The target is an ASCH domain-containing protein from the Bacteroidota/Chlorobiota group, and the starting design is a 77-residue helical minibinder. All structures and outcomes here are computed: plausible predictions that no measurement has verified.

Target (possibly one domain of the protein): METLDFETNWNGGKLNMDCFTTFRLHNPKKYAVGNSLIISLKGTPIKEAIIMQIKKVKLSEVNEFMAHIDTGYNREEFAKIVKKMYKNIENIENQDFDFMLLKTTRKIPTLFEKD

Starting design: MSVLRLFDGIPRLNPDTPIEEVRRVLKRRLNAQGEEELEQEAARELLEVWLTSSDIAEFLRRAKELYDKYKEKEAAQ

Backbone model:
Amino acid sequence: METLDFETNWNGGKLNMDCFTTFRLHNPKKYAVGNSLIISLKGTPIKEAIIMQIKKVKLSEVNEFMAHIDTGYNREEFAKIVKKMYKNIENIENQDFDFMLLKTTRKIPTLFEKD
Amino acid sequence: MSVLRLFDGIPRLNPDTPIEEVRRVLKRRLNAQGEEELEQEAARELLEVWLTSSDIAEFLRRAKELYDKYKEKEAAQ
């Protein structure tokens, strides 16, 4: 089971929701409908999720609706974030990305409320 | 708890409502949804409507259609 890492709990805590999105460079070996992933926030596993849907898109195809729900930012700021994340990739506008809808399958106990 | 509470706040929105405000209403409802299977299904479908809509008017129209769908589903149980 592979891990999907997050540095930030975007959109005011999207990782707290049962269903949530993520936007990653196309990787059909890691990202396929039905694959389970360990969701990690700042290096700490918080839950497991299953990929429900994948839309293969280019950065130019991200609209305001996708950007807002995924990050809490508008489309322009979303694009800046992605370009910074993948600054080593030439011609980022032509790269394929996986826009994914995930559903939480198992919460990983903090054993139990370390906070 | 009624699955229809997922849609609370959405009827007050109109096509001129800023997308950030519509998103905040939607997110508040998605965070408050229960763990019942019907509620989880409705929440996922509502999020899919958001992801596939091109403007606020389309989202609100389709969200109402979804509300009506789940109103009938709940009444049939």
């Amino acid at each position: 089971m592979e891990t999907l890492d997050f540095e930030t709990n975007w959109n005011g805590g999207k990782l707290n929701m049962d269903c949530f999105t993520t936007f990653r460079l196309h990787n059909p070996k890691k990202y396929a409908v039905g694959n389970s992933l360990i969701i990690s926030l700042k290096g700490t596993p918080i839950k497991e999720a299953i990929i429900m849907q994948i839309k293969k898109v280019k950065l130019s195809e991200v609209n305001e609706f996708m950007a807002h729900i995924d990050t809490g930012y508008n489309r322009e700021e979303f694009a800046k974030i992605v370009k910074k994340m993948y600054k080593n990739i030439e011609n980022i506008e032509n790269q394929d990305f996986d826009f994914m809808l995930l559903k939480t399958t198992r919460k990983i106990p903090t054993l139990f409320e370390k906070d | 708890m009624s699955v229809l509470r997922l849609f609370d706040g959405i009827p007050r929105l109109n096509p001129d409502t800023p997308i950030e405000e519509v998103r905040r209403v939607l997110k508040r409802r998605l965070n408050a949804q229960g763990e019942e299977e019907l509620e989880q299904e409705a929440a996922r479908e509502l999020l899919e409507v958001w992801l596939t809509s091109s403007d606020i008017a389309e989202f609100l129209r389709r969200a109402k259609e979804l509300y009506d769908k789940y109103k009938e589903k709940e009444a049939a149980q």

The binder's second helix lays Ile19, Glu20 and Arg23 against a helical stretch of the target that includes Phe65, His68 and Ile69, while the binder's Lys27 hydrogen-bonds to the backbone of target Asn11 and Gly12. From the third helix, Leu47 and Leu51 reach the target's strands. Trp50, Ser53 and Ile56 of the binder gather around target Phe65.

Each design changes one residue of the incumbent, the best design so far, and is compared with it.

Problem: Trp50, in the binder's third helix, rests on target Phe65 and Ile69 and hydrogen-bonds to the backbone of Phe65. True or false: Trp50→Leu would cost the binder some predicted binding.

Solution: True, and the predicted loss is large. The model can no longer place the binder with confidence. Leucine is hydrophobic but lacks tryptophan's broad face and ring NH, so it probably anchors this spot less well. Trp50 stays.

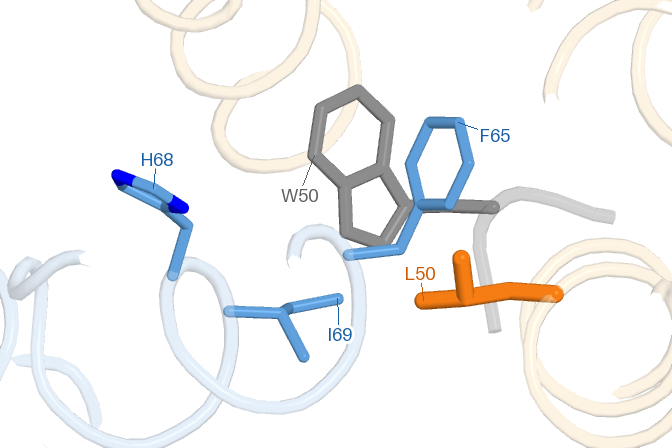
Trp50→Leu beside target Phe65, His68 and Ile69, with the old side chain gray, the new one orange and the target's residues blue. Dashes in these pictures mark polar contacts in a single prediction; the text follows the consensus of the predictions, so the two can differ.

Problem: Leu51, next along that helix, contacts target Thr21 and Phe99. Rate Leu51→Thr for predicted binding: helps, hurts, or neutral?

Solution: It helps greatly. Thr51 keeps only the Phe99 contact, but the backbone of binder Ser53 gains a hydrogen bond to target Asn63. A smaller side chain may let this end of the helix settle closer. This design becomes the incumbent.

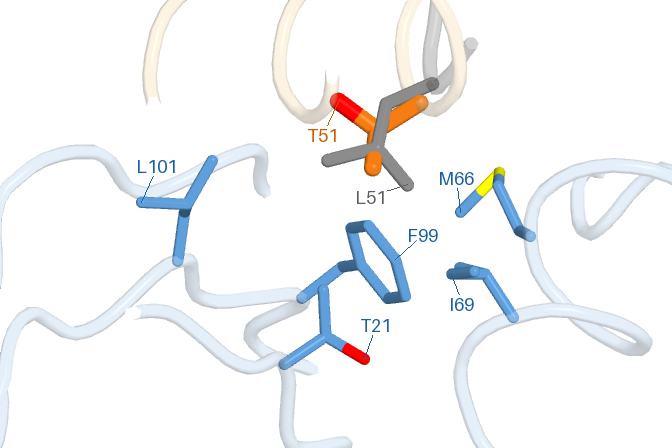
Leu51→Thr with target Thr21, Met66, Ile69, Phe99 and Leu101.

Problem: The binder's Arg44, also in the third helix, lies against target Cys19 and Met52. What consequence does Arg44→Lys have for modelled binding?

Solution: Binding is predicted to become much weaker, and the binder's placement turns uncertain. Both residues are positive, so charge alone seems insufficient; arginine's longer reach and flat tip may matter. Arg44 is kept.

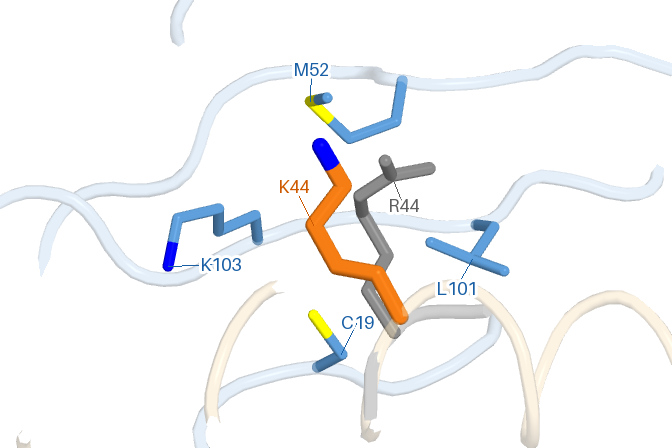
Arg44→Lys, laid onto the earlier design's pose, with target Cys19, Met52, Leu101 and Lys103.

Problem: Leu47, in the binder's third helix, touches target Cys19, Ile69 and Leu101. Is predicted binding impaired by Leu47→Phe?

Solution: Not at all; it is predicted to improve. The binder shifts, and Phe47 sits on target Gln53, Phe99 and Leu101. In the second helix, Val22 and Leu26 pick up target Phe65 and Ile69 respectively, while Glu20 leaves target His68 and Leu30 leaves Met17. A large nonpolar ring likely suits the strand surface, though the new pose may share the credit. The incumbent now carries Thr51 and Phe47.

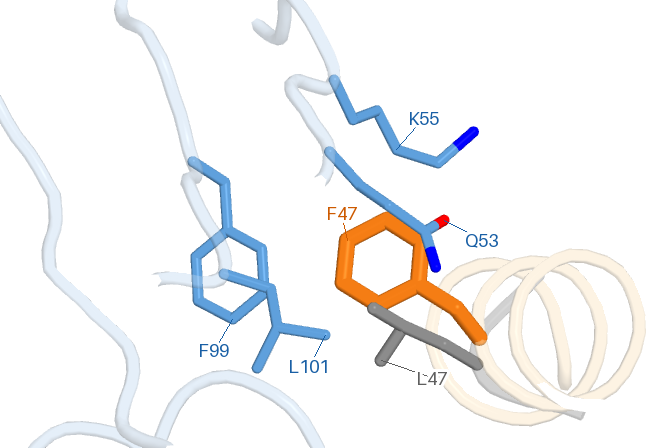
Leu47→Phe with target Gln53, Lys55, Phe99 and Leu101, the old binder laid onto the new pose.

Problem: Ser53, in the loop after the binder's third helix, hydrogen-bonds through its backbone to target Asn63. How would Ser53→Ala change the modelled interaction?

Solution: It likely wouldn't change it. Alanine retains the backbone bond and adds a contact with target Phe65, so the serine hydroxyl appears dispensable. With no clear gain, the incumbent stands.

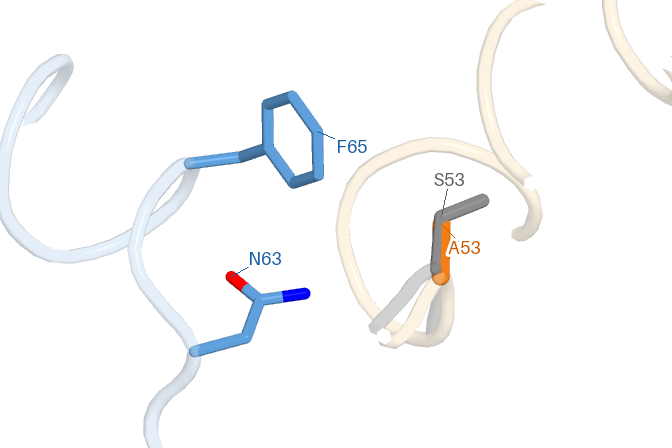
Ser53→Ala with target Asn63 and Phe65.

Problem: You need a binder at least as good as the incumbent. Does Ser53→Arg, at the same loop position bonded to target Asn63, clear that bar?

Solution: No, it is predicted to fall far short. Arg53 hydrogen-bonds to the backbone of target Ser60, but the backbone bonds from binder positions 51 and 53 to Asn63 disappear, as does the bond from binder Asn31 to target Asp18. Since serine and alanine both fit, a long, charged side chain probably disturbs a close approach. Ser53 remains.

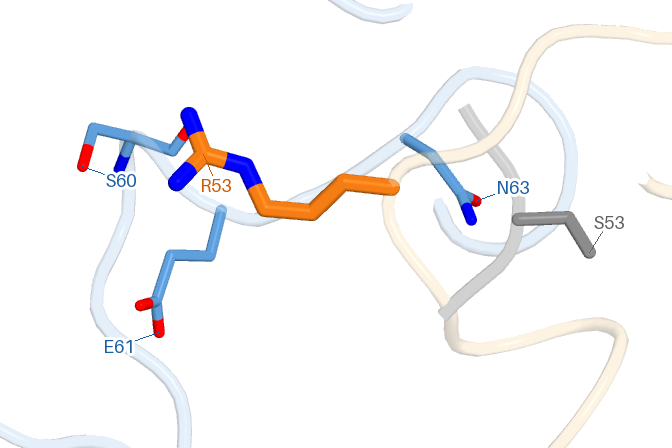
Ser53→Arg with target Ser60, Glu61 and Asn63, the old binder laid onto the new pose.

Problem: The binder's Thr51 now touches target Lys55, Met66 and Phe99, and its backbone bonds to Asn63. True or false: Thr51→Ile would cost some predicted binding.

Solution: True, binding is expected to drop. Isoleucine makes the same local contacts, so these do not explain the loss. Farther off, binder Val22 and Arg23 release target Phe65 and Gly72, although other contacts form. Threonine has outperformed both leucine and isoleucine, suggesting a preference for something smaller or more polar, and it stays.

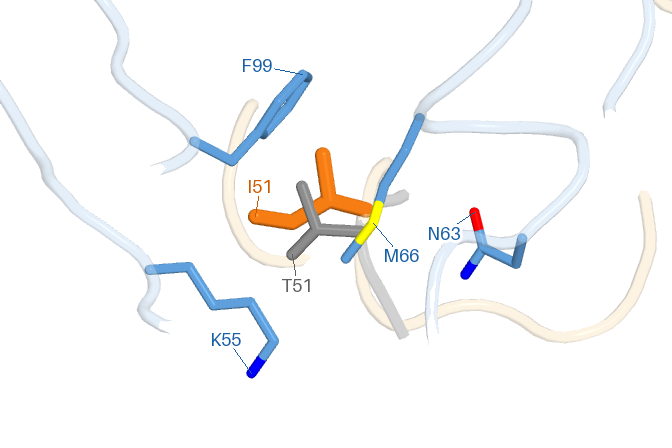
Thr51→Ile with target Lys55, Asn63, Met66 and Phe99.

Problem: Phe59, in the binder's fourth helix, leans on target Phe65. Rate Phe59→Leu for predicted binding: helps, hurts, or neutral?

Solution: It hurts badly, leaving the model without a dependable binding position. Leucine may be too small to replace the ring against Phe65, or to support the neighbouring binder helices. Phe59 is retained.

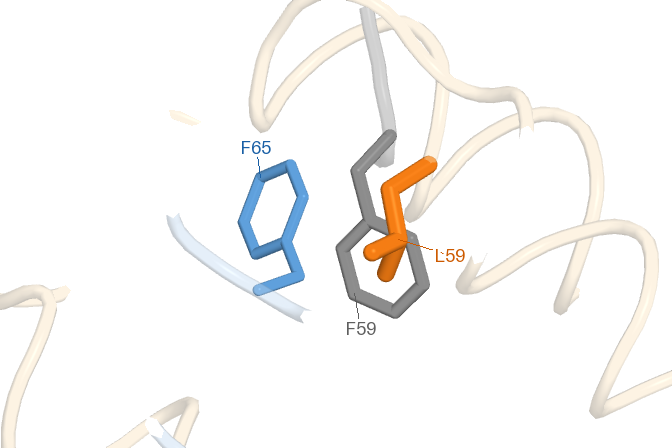
Phe59→Leu beside target Phe65.

Problem: The binder's Phe47 covers target Gln53, Phe99 and Leu101. What consequence does Phe47→Ala have for modelled binding?

Solution: Predicted binding becomes far weaker, and no reliable arrangement of the two proteins emerges. Trimming the ring to a methyl group presumably leaves a gap in the interface. The incumbent is unchanged.

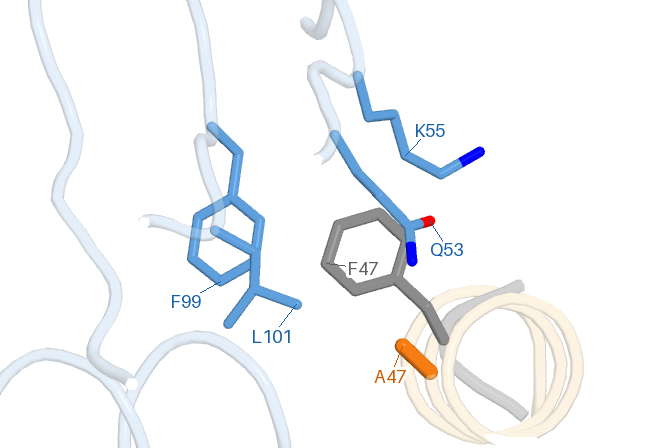
Phe47→Ala, laid onto the earlier design's pose, with target Gln53, Lys55, Phe99 and Leu101.

Problem: Phe47→His puts a different ring over those same target strand residues. Is predicted binding impaired?

Solution: Yes, severely, and the docking is again uncertain. Histidine is aromatic but smaller and more polar, likely a poor partner for the oily surface of target Phe99 and Leu101. Phe47 stays.

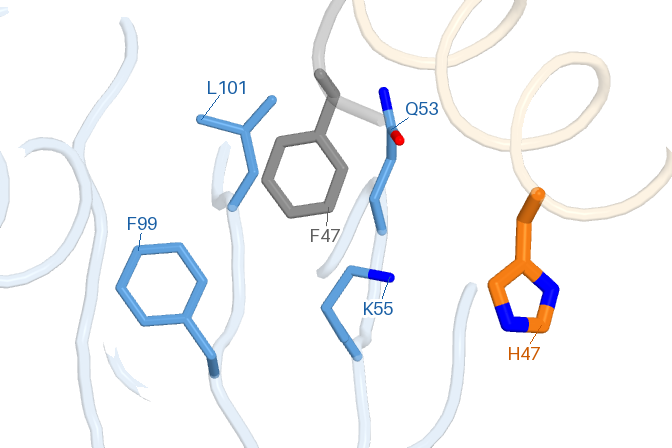
Phe47→His, laid onto the earlier design's pose, with target Gln53, Lys55, Phe99 and Leu101.

Problem: Phe47→Trp places a double ring at that position, facing target Gln53, Phe99 and Leu101. How would it change the modelled interaction?

Solution: Probably very little. Trp47 keeps those contacts and extends to target Met100. The site seems to favor a large, mostly nonpolar ring, with no evident reward for going beyond phenylalanine. The incumbent holds.

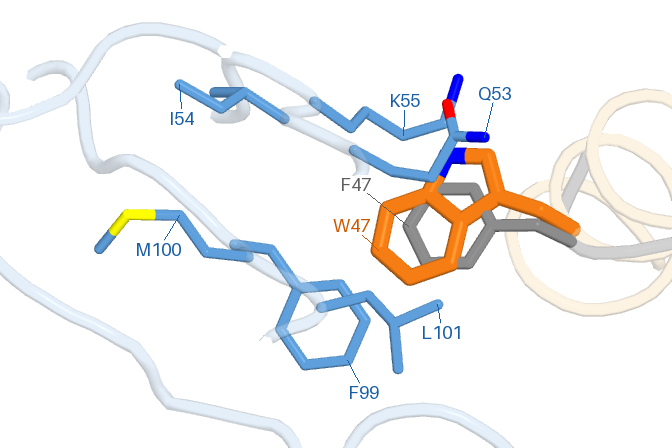
Phe47→Trp with target Gln53, Ile54, Lys55, Phe99, Met100 and Leu101.

Problem: The binder's Phe59 rests against target Phe65. Does Phe59→His give a design at least as good as the incumbent?

Solution: No, the prediction puts it far below, with the binder's position unresolved. Neither leucine's greasiness nor histidine's ring is enough, which suggests that this position needs to be both aromatic and hydrophobic. Phe59 stays.

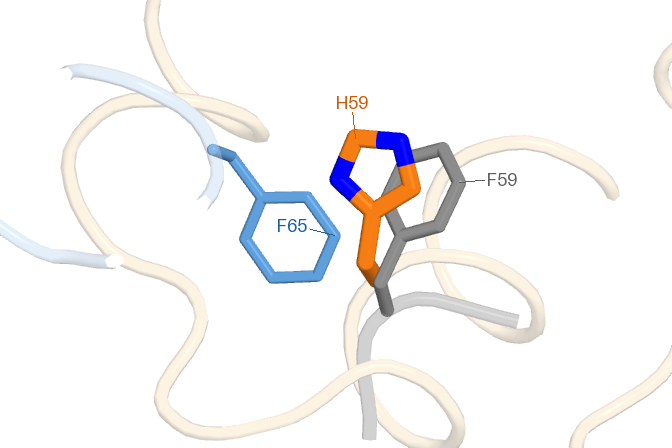
Phe59→His beside target Phe65.

Problem: Ala43, in the binder's third helix, only grazes target Gln53. True or false: Ala43→Gln would cost some predicted binding.

Solution: False; predicted binding is retained. Glutamine finds no lasting partner on the target, so it probably sits at the rim, where extra length matters little. The change is not adopted.

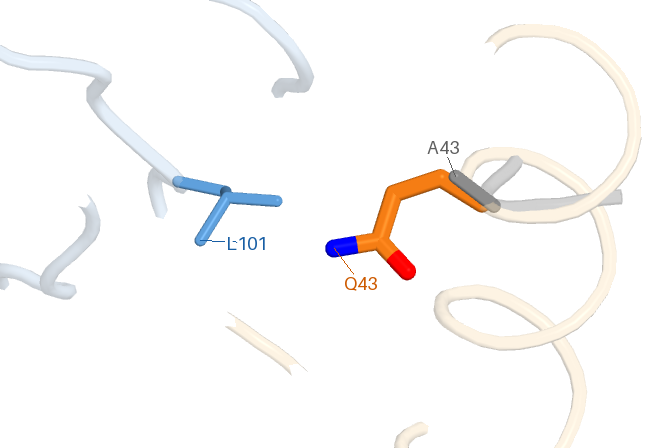
Ala43→Gln with target Leu101.

Problem: Arg23, in the binder's second helix, contacts target His68 and Gly72 and hydrogen-bonds to the Gly72 backbone. Rate Arg23→Ile for predicted binding: helps, hurts, or neutral?

Solution: It helps. Ile23 gives up the hydrogen bond and nestles against target Phe65, His68 and Ile69. Binder Lys27 and Leu30 also reach Ile69, and Lys27 moves its bond from the backbone of target Asn11 to the side chain. A compact nonpolar residue likely matches this hydrophobic helix face better than a charged one. Ile23 joins Phe47 and Thr51 in the new incumbent.

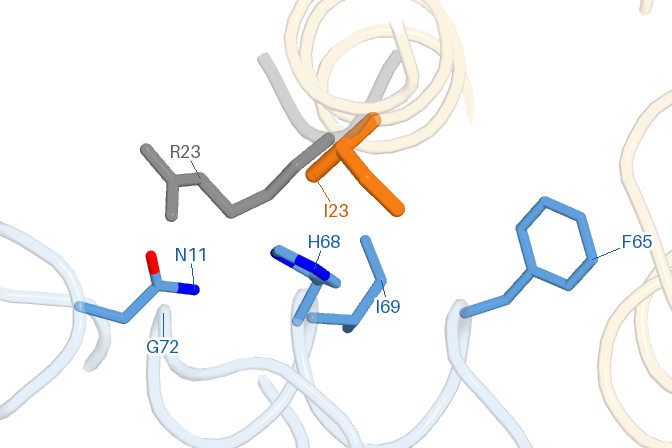
Arg23→Ile with target Asn11, Phe65, His68, Ile69 and Gly72.

Problem: In this incumbent, the binder's Trp50 spans target Phe65, Met66, Ile69 and Phe99, with its backbone bonded to Asn63. What consequence does Trp50→Leu have for modelled binding now?

Solution: Binding is predicted to become weaker, though less drastically than in the starting design. Leu50 keeps Phe65, Ile69 and the backbone bond but misses Met66 and Phe99, and binder Thr51 loses its own bond to Asn63. Tryptophan's bulk appears to bridge the target's helix and strands, and it is kept.

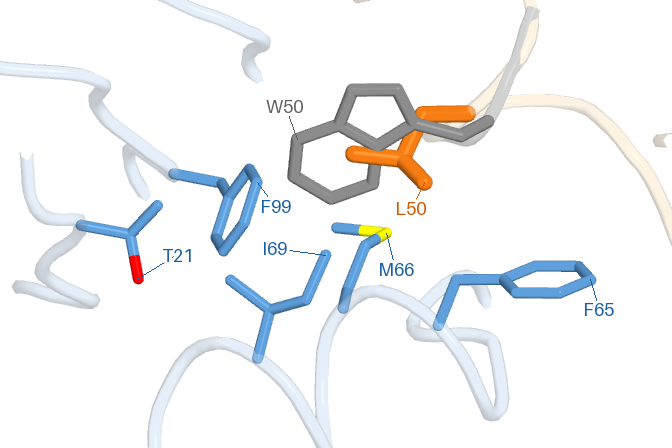
Trp50→Leu with target Thr21, Phe65, Met66, Ile69 and Phe99.

Problem: Ile56, in the binder's fourth helix, touches target Phe65. Is predicted binding impaired by Ile56→Val?

Solution: No, it is predicted to be preserved. The shorter valine just brushes Phe65, and binder Ile19 trades Phe65 for target Glu64. Close contact from position 56 seems to be optional. The incumbent keeps Ile56.

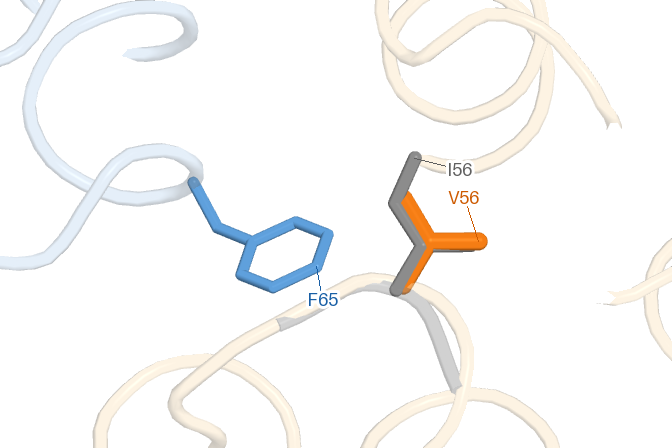
Ile56→Val beside target Phe65.

Problem: Gln33, in a binder loop, makes only glancing contact with target Leu101 and Lys103. How would Gln33→Met change the modelled interaction?

Solution: It would likely leave its strength about the same. Met33 settles on target Met52 and Lys103, and a few contacts appear elsewhere, but binder Lys27 loses its bond to target Asn11 and Leu30 leaves Ile69. Gains and losses may cancel. Gln33 stays.

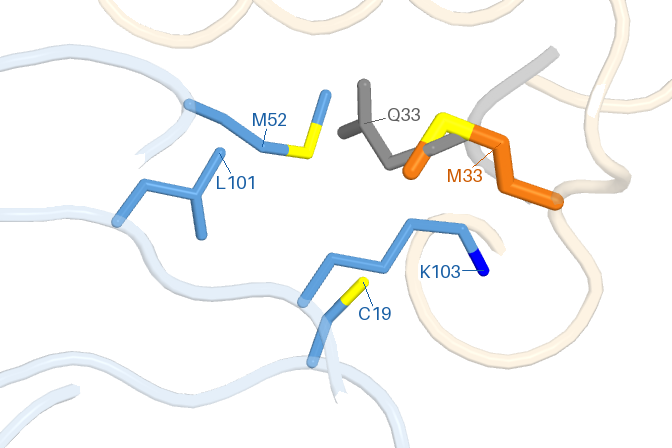
Gln33→Met with target Cys19, Met52, Leu101 and Lys103.

Problem: Glu35, another binder loop residue, scarcely reaches target Lys103. Does Glu35→Asp at least equal the incumbent?

Solution: Yes, it is predicted to match it. Asp35 forms a salt bridge with Lys103, but such pairs often add little at an interface edge, where water competes for both charges. The change is not carried forward.

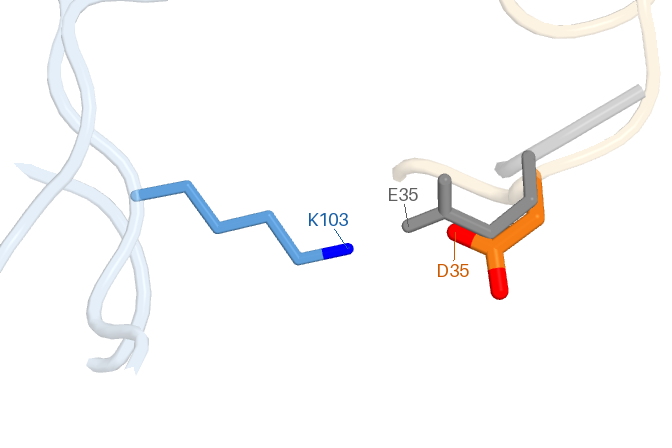
Glu35→Asp with target Lys103.

The best design overall carries Arg23→Ile, Leu47→Phe and Leu51→Thr. Its predicted binding is far better than that of the start, and its interface is modelled with confidence.

Final design: MSVLRLFDGIPRLNPDTPIEEVIRVLKRRLNAQGEEELEQEAARELFEVWTTSSDIAEFLRRAKELYDKYKEKEAAQ

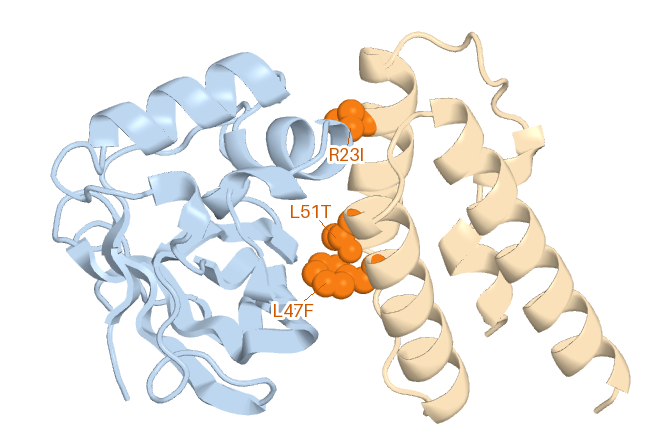
The whole final complex, with the target pale blue, the binder pale orange and the side chains that differ from the start as orange spheres.

The predictions favor a binder that covers the target's helical Phe65, Met66 and Ile69 together with Phe99 and Leu101 on the strands. On the binder, that means tryptophan at 50 to span both surfaces, phenylalanine or tryptophan at 47 over the strands, phenylalanine at 59 against Phe65, and nonpolar isoleucine at 23 along the target helix. They also favor threonine at 51 and a small residue at 53, where the binder's backbone bonds to target Asn63. Arginine is preferred to lysine at 44, though that comparison predates the shift in pose.

By the same predictions, avoid smaller or more polar replacements for the rings at 47 and 59, leucine at 50, leucine or isoleucine at 51, and arginine at 53. Binder positions 33, 35, 43 and 56 tolerate the changes tried, but added packing or a salt bridge at the rim brings no clear predicted gain.